# A minibinder at the strand edge of antibiotic biosynthesis monooxygenase

The binder covers a patch of antibiotic biosynthesis monooxygenase made of a β-strand, the helix end and loop that precede it, and a glycine-rich loop near the C-terminus. The 66-residue minibinder pairs its third strand with the target's strand through backbone hydrogen bonds.

Target sequence: MYSATFTFAKGEYDEEFYQLDKVIADTAKGILGYLGEEAWENTSAGLISTVYYWETLDALQQLIQHPAHIAAKQKQSQWIRGYHIVIAQVIRSYGDGGIGHPLAAVSGSASSPQS

Starting binder: GKITYEVSYEIVKVGKAVFLNIYIKATDDQGNELKRKLTIQLRDENGNLRSPEARDPEAIVRRAVR

A model of the two together, with the target as the first chain:
Amino acid sequence: MYSATFTFAKGEYDEEFYQLDKVIADTAKGILGYLGEEAWENTSAGLISTVYYWETLDALQQLIQHPAHIAAKQKQSQWIRGYHIVIAQVIRSYGDGGIGHPLAAVSGSASSPQS
Amino acid sequence: GKITYEVSYEIVKVGKAVFLNIYIKATDDQGNELKRKLTIQLRDENGNLRSPEARDPEAIVRRAVR
Repeated sequence: MYSATFTFAKGEYDEEFYQLDKVIADTAKGILGYLGEEAWENTSAGLISTVYYWETLDALQQLIQHPAHIAAKQKQSQWIRGYHIVIAQVIRSYGDGGIGHPLAAVSGSASSPQS
Repeated sequence: GKITYEVSYEIVKVGKAVFLNIYIKATDDQGNELKRKLTIQLRDENGNLRSPEARDPEAIVRRAVR
């Protein structure tokens, strides 16, 4: 299981940005191995951090190589003032279920909780 | 201070897979905003429930809000 964290400093978003963002999000849901996503935005700072969860690296690569993602990347400097990406293999995922999490269903049945 | 929450959700179907999108906006008493977005898989690509909790998506939404 893998996570991909995309952190962006928001610039100016236009109608094309929102249309492409929706296509990318919908495309991700159609990829076999997509497990879910979570995002946080500090609106006043214009900072957005999005984490996608993937069963396999091949599933993640299908999104990265998708034409809609490529199109958005080619124009990112028009919308994004800066970004950072981390792709990591998940060693462990656990929680108490108290915050609603995309991985709560994946981790809760097979793994022992660790403090 | 007091925090006000605005919450919405939607169910999205892609083939047999079913997803819950949750959108949360928290506003403090000074007007500062923090947004949270979640996508949680309720049913997998074969239409099987991911967990017993997936039968009650509104309970999942309530837990996502503090």

All structures and outcomes here are computed predictions, untested by experiment. Each variant is built on the current lead, the best design so far, and edits always refer to binder residues.

## 1. L34Y

Leu34, in the binder's third strand, rests against target Trp40. Against the starting design, the L34Y variant ties on predicted affinity. The tyrosine meets target Asn42 instead, while binder Glu33 reaches target Thr43 and binder Arg63 hydrogen-bonds to the backbone of target Gly97. These gains may merely offset the lost tryptophan contact.

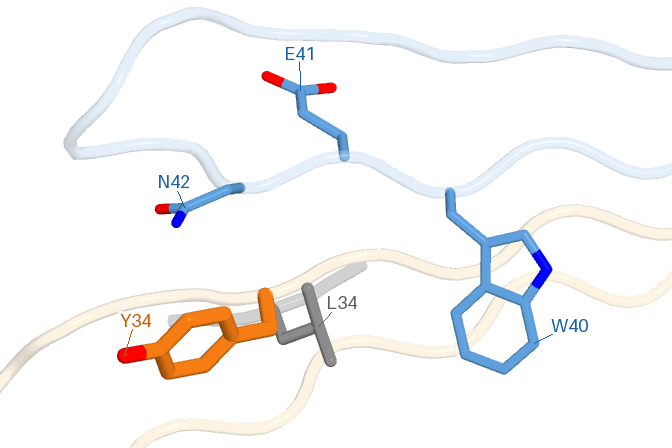
L34Y, with the old side chain gray, the new one orange, and target Trp40, Glu41 and Asn42 blue. Only one of the repeated predictions is pictured each time, with dashes for its possible hydrogen bonds; the description keeps to bonds found in a majority of the models.

## 2. R63Y

Arg63, in the binder's helix, grazes the target loop from Gly97 to Gly100. With R63Y, the binder is predicted to bind about as well as before. Tyrosine stays just as peripheral, so its ring probably buries little surface.

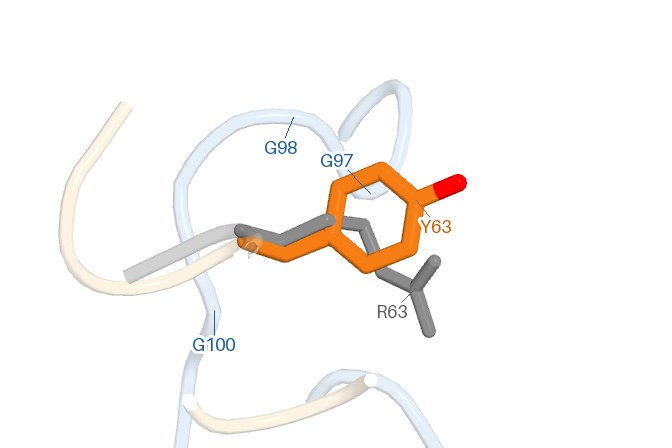
R63Y beside target Gly97, Gly98 and Gly100.

## 3. L34V+R50V

Binder Leu34 contacts target Trp40, and Arg50, in a binder loop, brushes target Leu35, Ala105 and Val106. In modelled binding, the L34V+R50V variant is essentially unchanged. Val34 keeps the tryptophan contact and Val50 settles against Ala105, a small nonpolar contact that brings no evident net benefit.

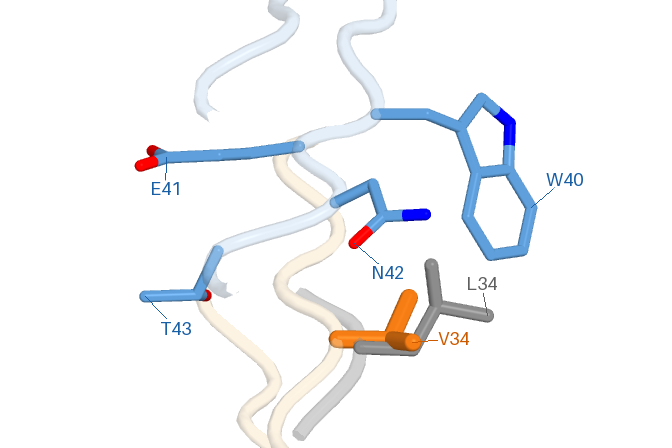
L34V with target Trp40, Glu41, Asn42 and Thr43.

## 4. A64R

Ala64, in the binder's helix, lies at the fringe of target Ile99 and Gly100. With A64R, binding holds steady, per the model. Arginine leans on Gly100, and binder Arg36 gains a salt bridge with target Glu38. The cost of desolvating the charges may cancel their attraction.

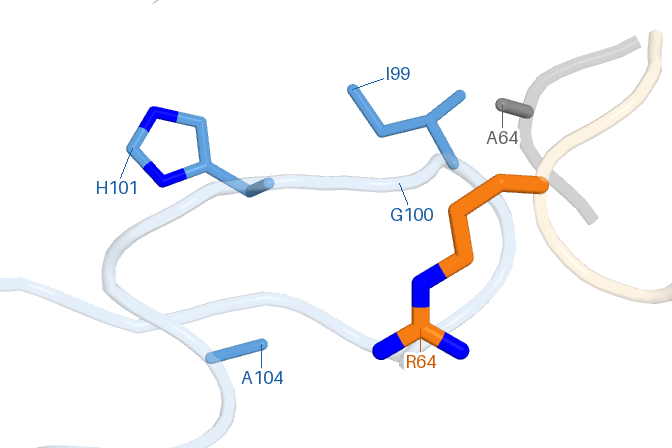
A64R near target Ile99, Gly100 and His101.

## 5. R50E

This edit reverses the charge of binder Arg50, which skims target Leu35, Ala105 and Val106. Against the current lead, R50E ties on computed affinity. Glutamate retains only a faint contact with Ala105, suggesting that charge matters little beside this nonpolar patch.

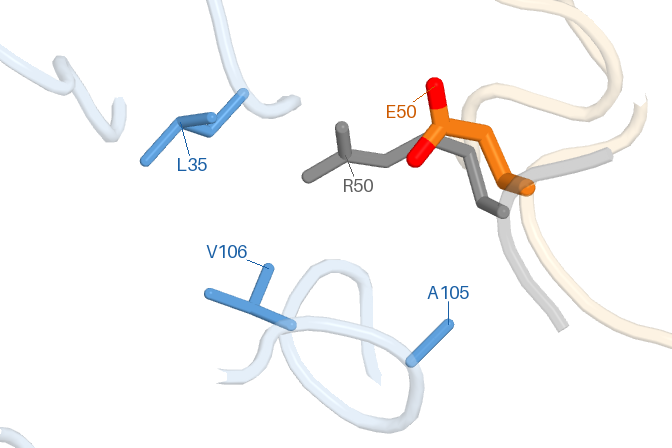
R50E near target Leu35, Ala105 and Val106.

## 6. L34V

Binder Leu34, lying against target Trp40, is now shortened on its own. With L34V, the binder ends up with about the same expected affinity. Valine still reaches Trp40, so a smaller aliphatic group appears sufficient.

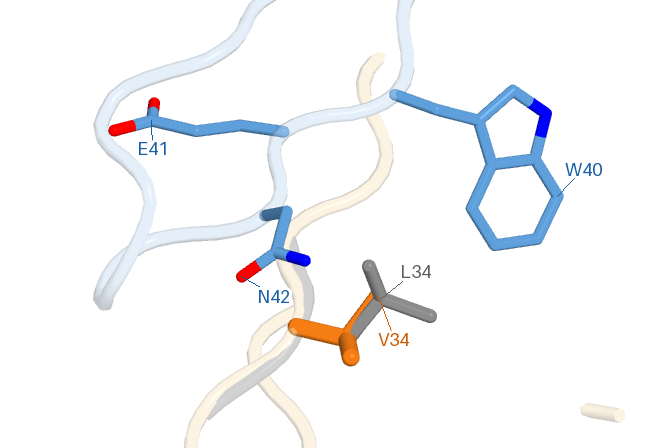
L34V with target Trp40, Glu41 and Asn42.

## 7. E33H+K37L

In the binder's third strand, Glu33 lightly touches target Glu41, Asn42 and Thr43, while Lys37 forms a salt bridge with target Glu37 and a backbone hydrogen bond with target Ala39. Predicted binding of the E33H+K37L variant is much the same. His33 lies against Thr43 and pairs with its backbone. Leu37 loses the salt bridge, keeps the backbone bond and nestles against Ala39. The effects may cancel, or each may be small.

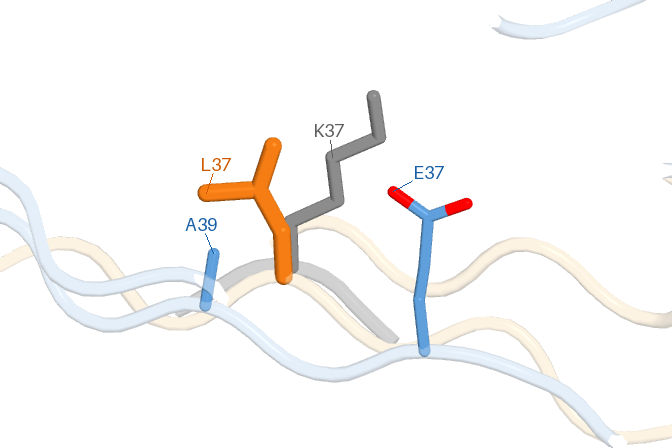
K37L opposite target Glu37 and Ala39.

## 8. T39V

Thr39, in the binder's third strand, sits against target Tyr34 and Glu37 and pairs with the latter's backbone. With T39V, binding rises, per the model. Valine preserves these contacts and adds target Gly36. Exchanging a hydroxyl for a methyl probably suits the aromatic neighbour and avoids burying a polar group. T39V is carried forward.

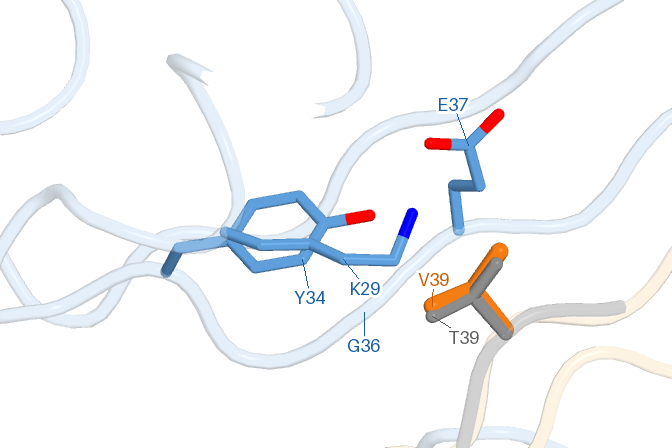
T39V among target Lys29, Tyr34, Gly36 and Glu37.

## 9. K37R

Binder Lys37 pairs with target Glu37 by charge and with target Ala39 through the backbone. Against the current lead, K37R ties on predicted affinity. Arginine keeps both interactions and fits closer to Ala39, apparently serving as an equivalent cation.

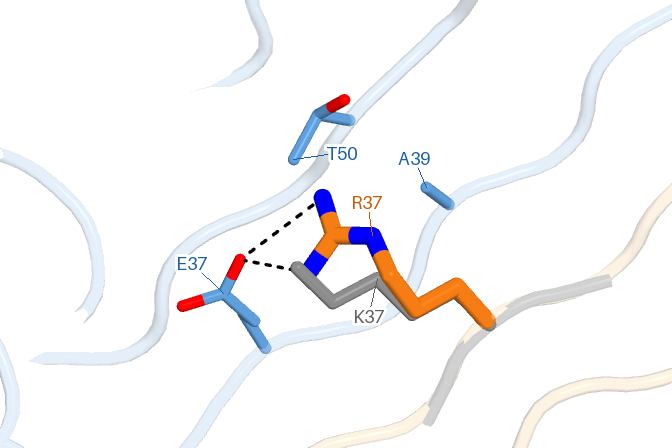
K37R with target Glu37, Ala39 and Thr50.

## 10. K37G

Here binder Lys37 loses the whole side chain that bridges to target Glu37. With K37G, the binder is expected to bind about as well as before. Only the backbone bond to target Ala39 remains. Lysine, leucine, arginine and glycine all preserve that bond, and the salt bridge seems dispensable.

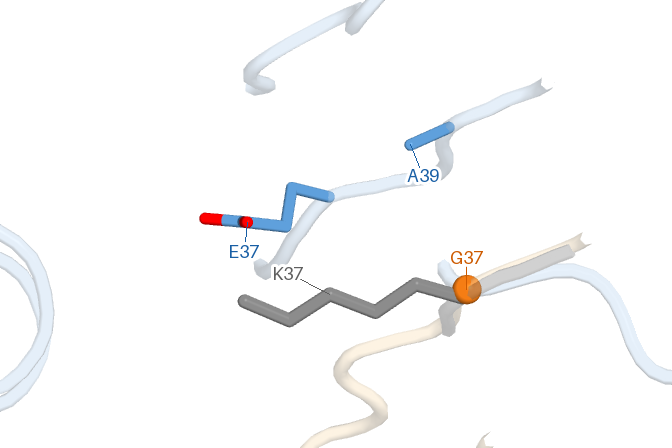
K37G opposite target Glu37 and Ala39.

## 11. R63Q

Binder Arg63 makes only glancing contact with target Gly97 through Gly100. In computed binding, the R63Q variant is effectively unchanged. Glutamine is as loosely engaged as arginine and tyrosine, which suggests that this helix position contributes little.

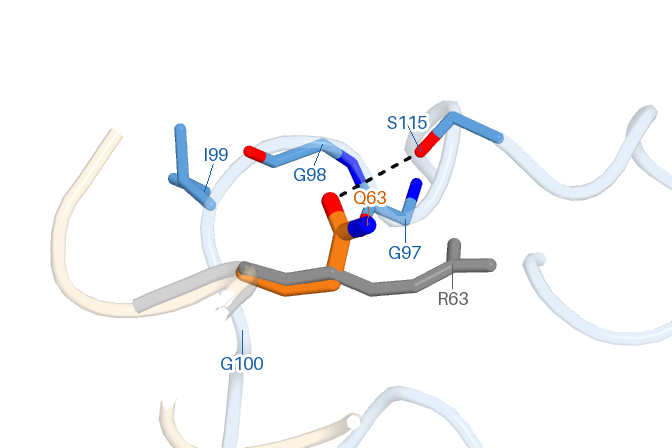
R63Q beside target Gly97, Gly98, Ile99 and Gly100.

## 12. S8D+L34Y

Ser8, in the binder's first strand, has no lasting target contact, while binder Leu34 adjoins target Trp40. With S8D+L34Y, modelled binding holds steady. Asp8 finds no partner, and the tyrosine again shifts to target Asn42, consistent with the neutral result of L34Y alone.

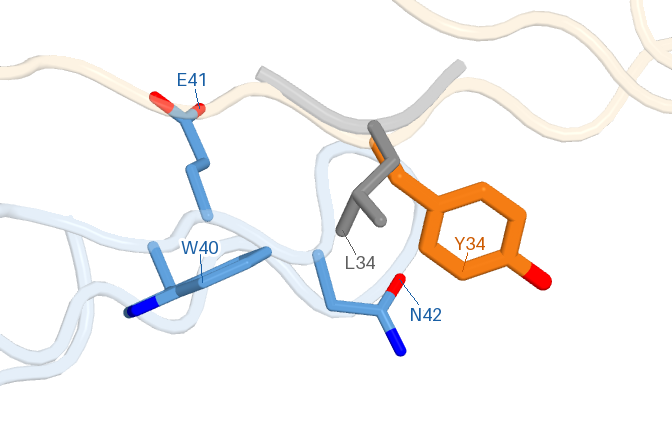
L34Y with target Trp40, Glu41 and Asn42.

## 13. F19Q+K35R

Phe19, in the binder's second strand, lies against target Lys29 and Tyr34. Lys35, in its third, contacts target Glu41 and pairs with its backbone. Against the current lead, F19Q+K35R loses on predicted affinity. Arg35 reproduces the lysine's contacts, whereas Gln19 keeps Lys29 but loses Tyr34. A new hydrogen bond from binder Gln41 to the backbone of target Tyr34 does not compensate. The missing aromatic contact is the likelier cause, although neither edit is tested alone.

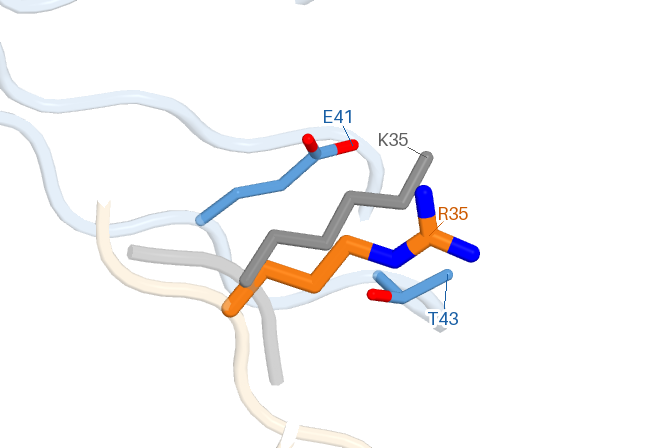
K35R with target Glu41 and Thr43.

## 14. V39I

Binder Val39 fits against target Tyr34, Gly36 and Glu37. With V39I, the binder ends up with similar predicted affinity. Isoleucine keeps Tyr34, Glu37 and the backbone bond but loses Gly36, while binder Lys37 closes on target Ala39. Nonpolar character therefore seems to matter more than the Gly36 contact. Valine stays.

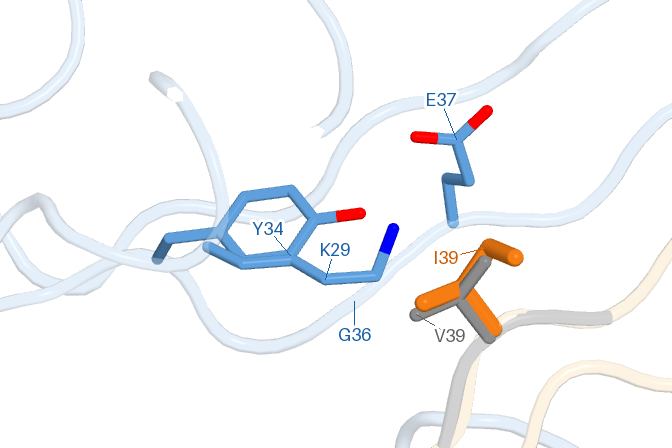
V39I among target Lys29, Tyr34, Gly36 and Glu37.

## 15. N21D

Asn21, in the binder's second strand, only just reaches target Lys29. In modelled binding, the N21D variant is improved. Aspartate forms a salt bridge with Lys29, probably helping because it supplies a complementary charge with almost no change in shape. N21D joins T39V in the current lead.

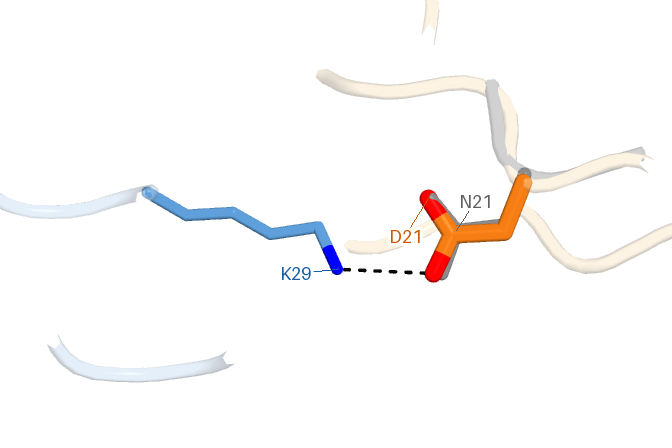
N21D beside target Lys29.

## 16. F19D

Binder Phe19 presents its ring to target Lys29 and Tyr34. With F19D, binding drops sharply, per the model. The variant cannot be placed reliably on the target, so its contacts are unknown. Plausibly, losing the ring removes a nonpolar anchor, and a second carboxylate near binder Asp21 adds repulsion. The edit is dropped.

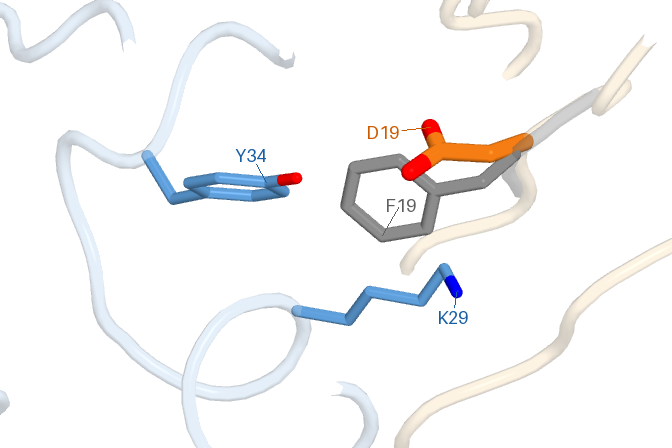
F19D laid onto the earlier design's pose, with target Lys29 and Tyr34.

## 17. A17F+F19W

In the binder's second strand, Ala17 has no stable target contact, and Phe19 meets target Lys29 and Tyr34. Against the current lead, A17F+F19W wins on predicted affinity. Phe17 covers target Gly30 and Ile31. Trp19 keeps both earlier partners, extends to target Leu35 and Gly36, and hydrogen-bonds to the Lys29 backbone, presumably through its indole NH. Binder Val14 also gains target Gly30. Broader aromatic coverage is the likely reason, but the credit cannot be divided between the edits. Both are kept.

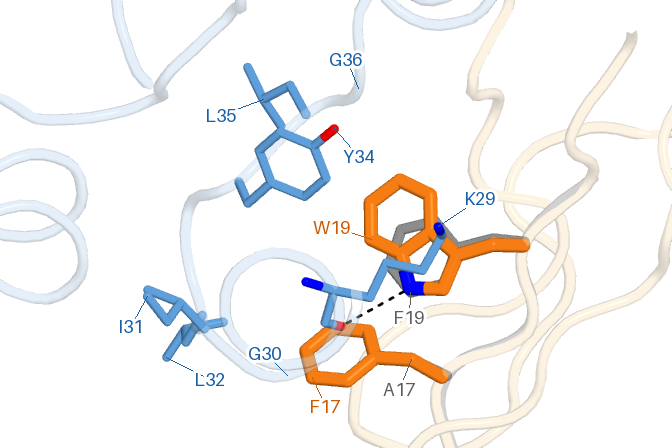
A17F+F19W against target Lys29, Gly30, Ile31, Tyr34, Leu35 and Gly36.

## The resulting design

The best design overall carries A17F+F19W+N21D+T39V and is predicted to bind far better than the starting binder.

Final sequence: GKITYEVSYEIVKVGKFVWLDIYIKATDDQGNELKRKLVIQLRDENGNLRSPEARDPEAIVRRAVR

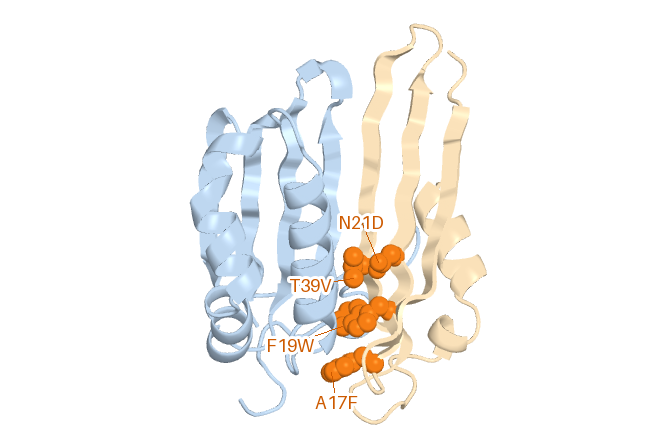
The final complex, with the target pale blue, the binder pale orange, and side chains that differ from the start as orange spheres.

## What this target wants from a binder

The predictions favor a binder strand whose positions 33, 35, 37 and 39 pair with the backbone of target Thr43, Glu41, Ala39 and Glu37. Alongside, binder Arg36 contacts target Trp40 and the backbone of Ile99 and Gly100, and binder Ile40 meets target His101 and Pro102, though no edit tests either position.

Side-chain preferences concentrate around target Lys29 and Tyr34. There the predictions favor valine or isoleucine at binder position 39, aspartate at 21 and an aromatic ring at 19, with Trp19 plus Phe17 the best combination tried. They disfavor threonine at 39 and a polar replacement for the ring at 19, especially aspartate. The edits tried at binder positions 8, 33, 34, 37, 50, 63 and 64 leave predicted affinity about the same, even when they add contacts.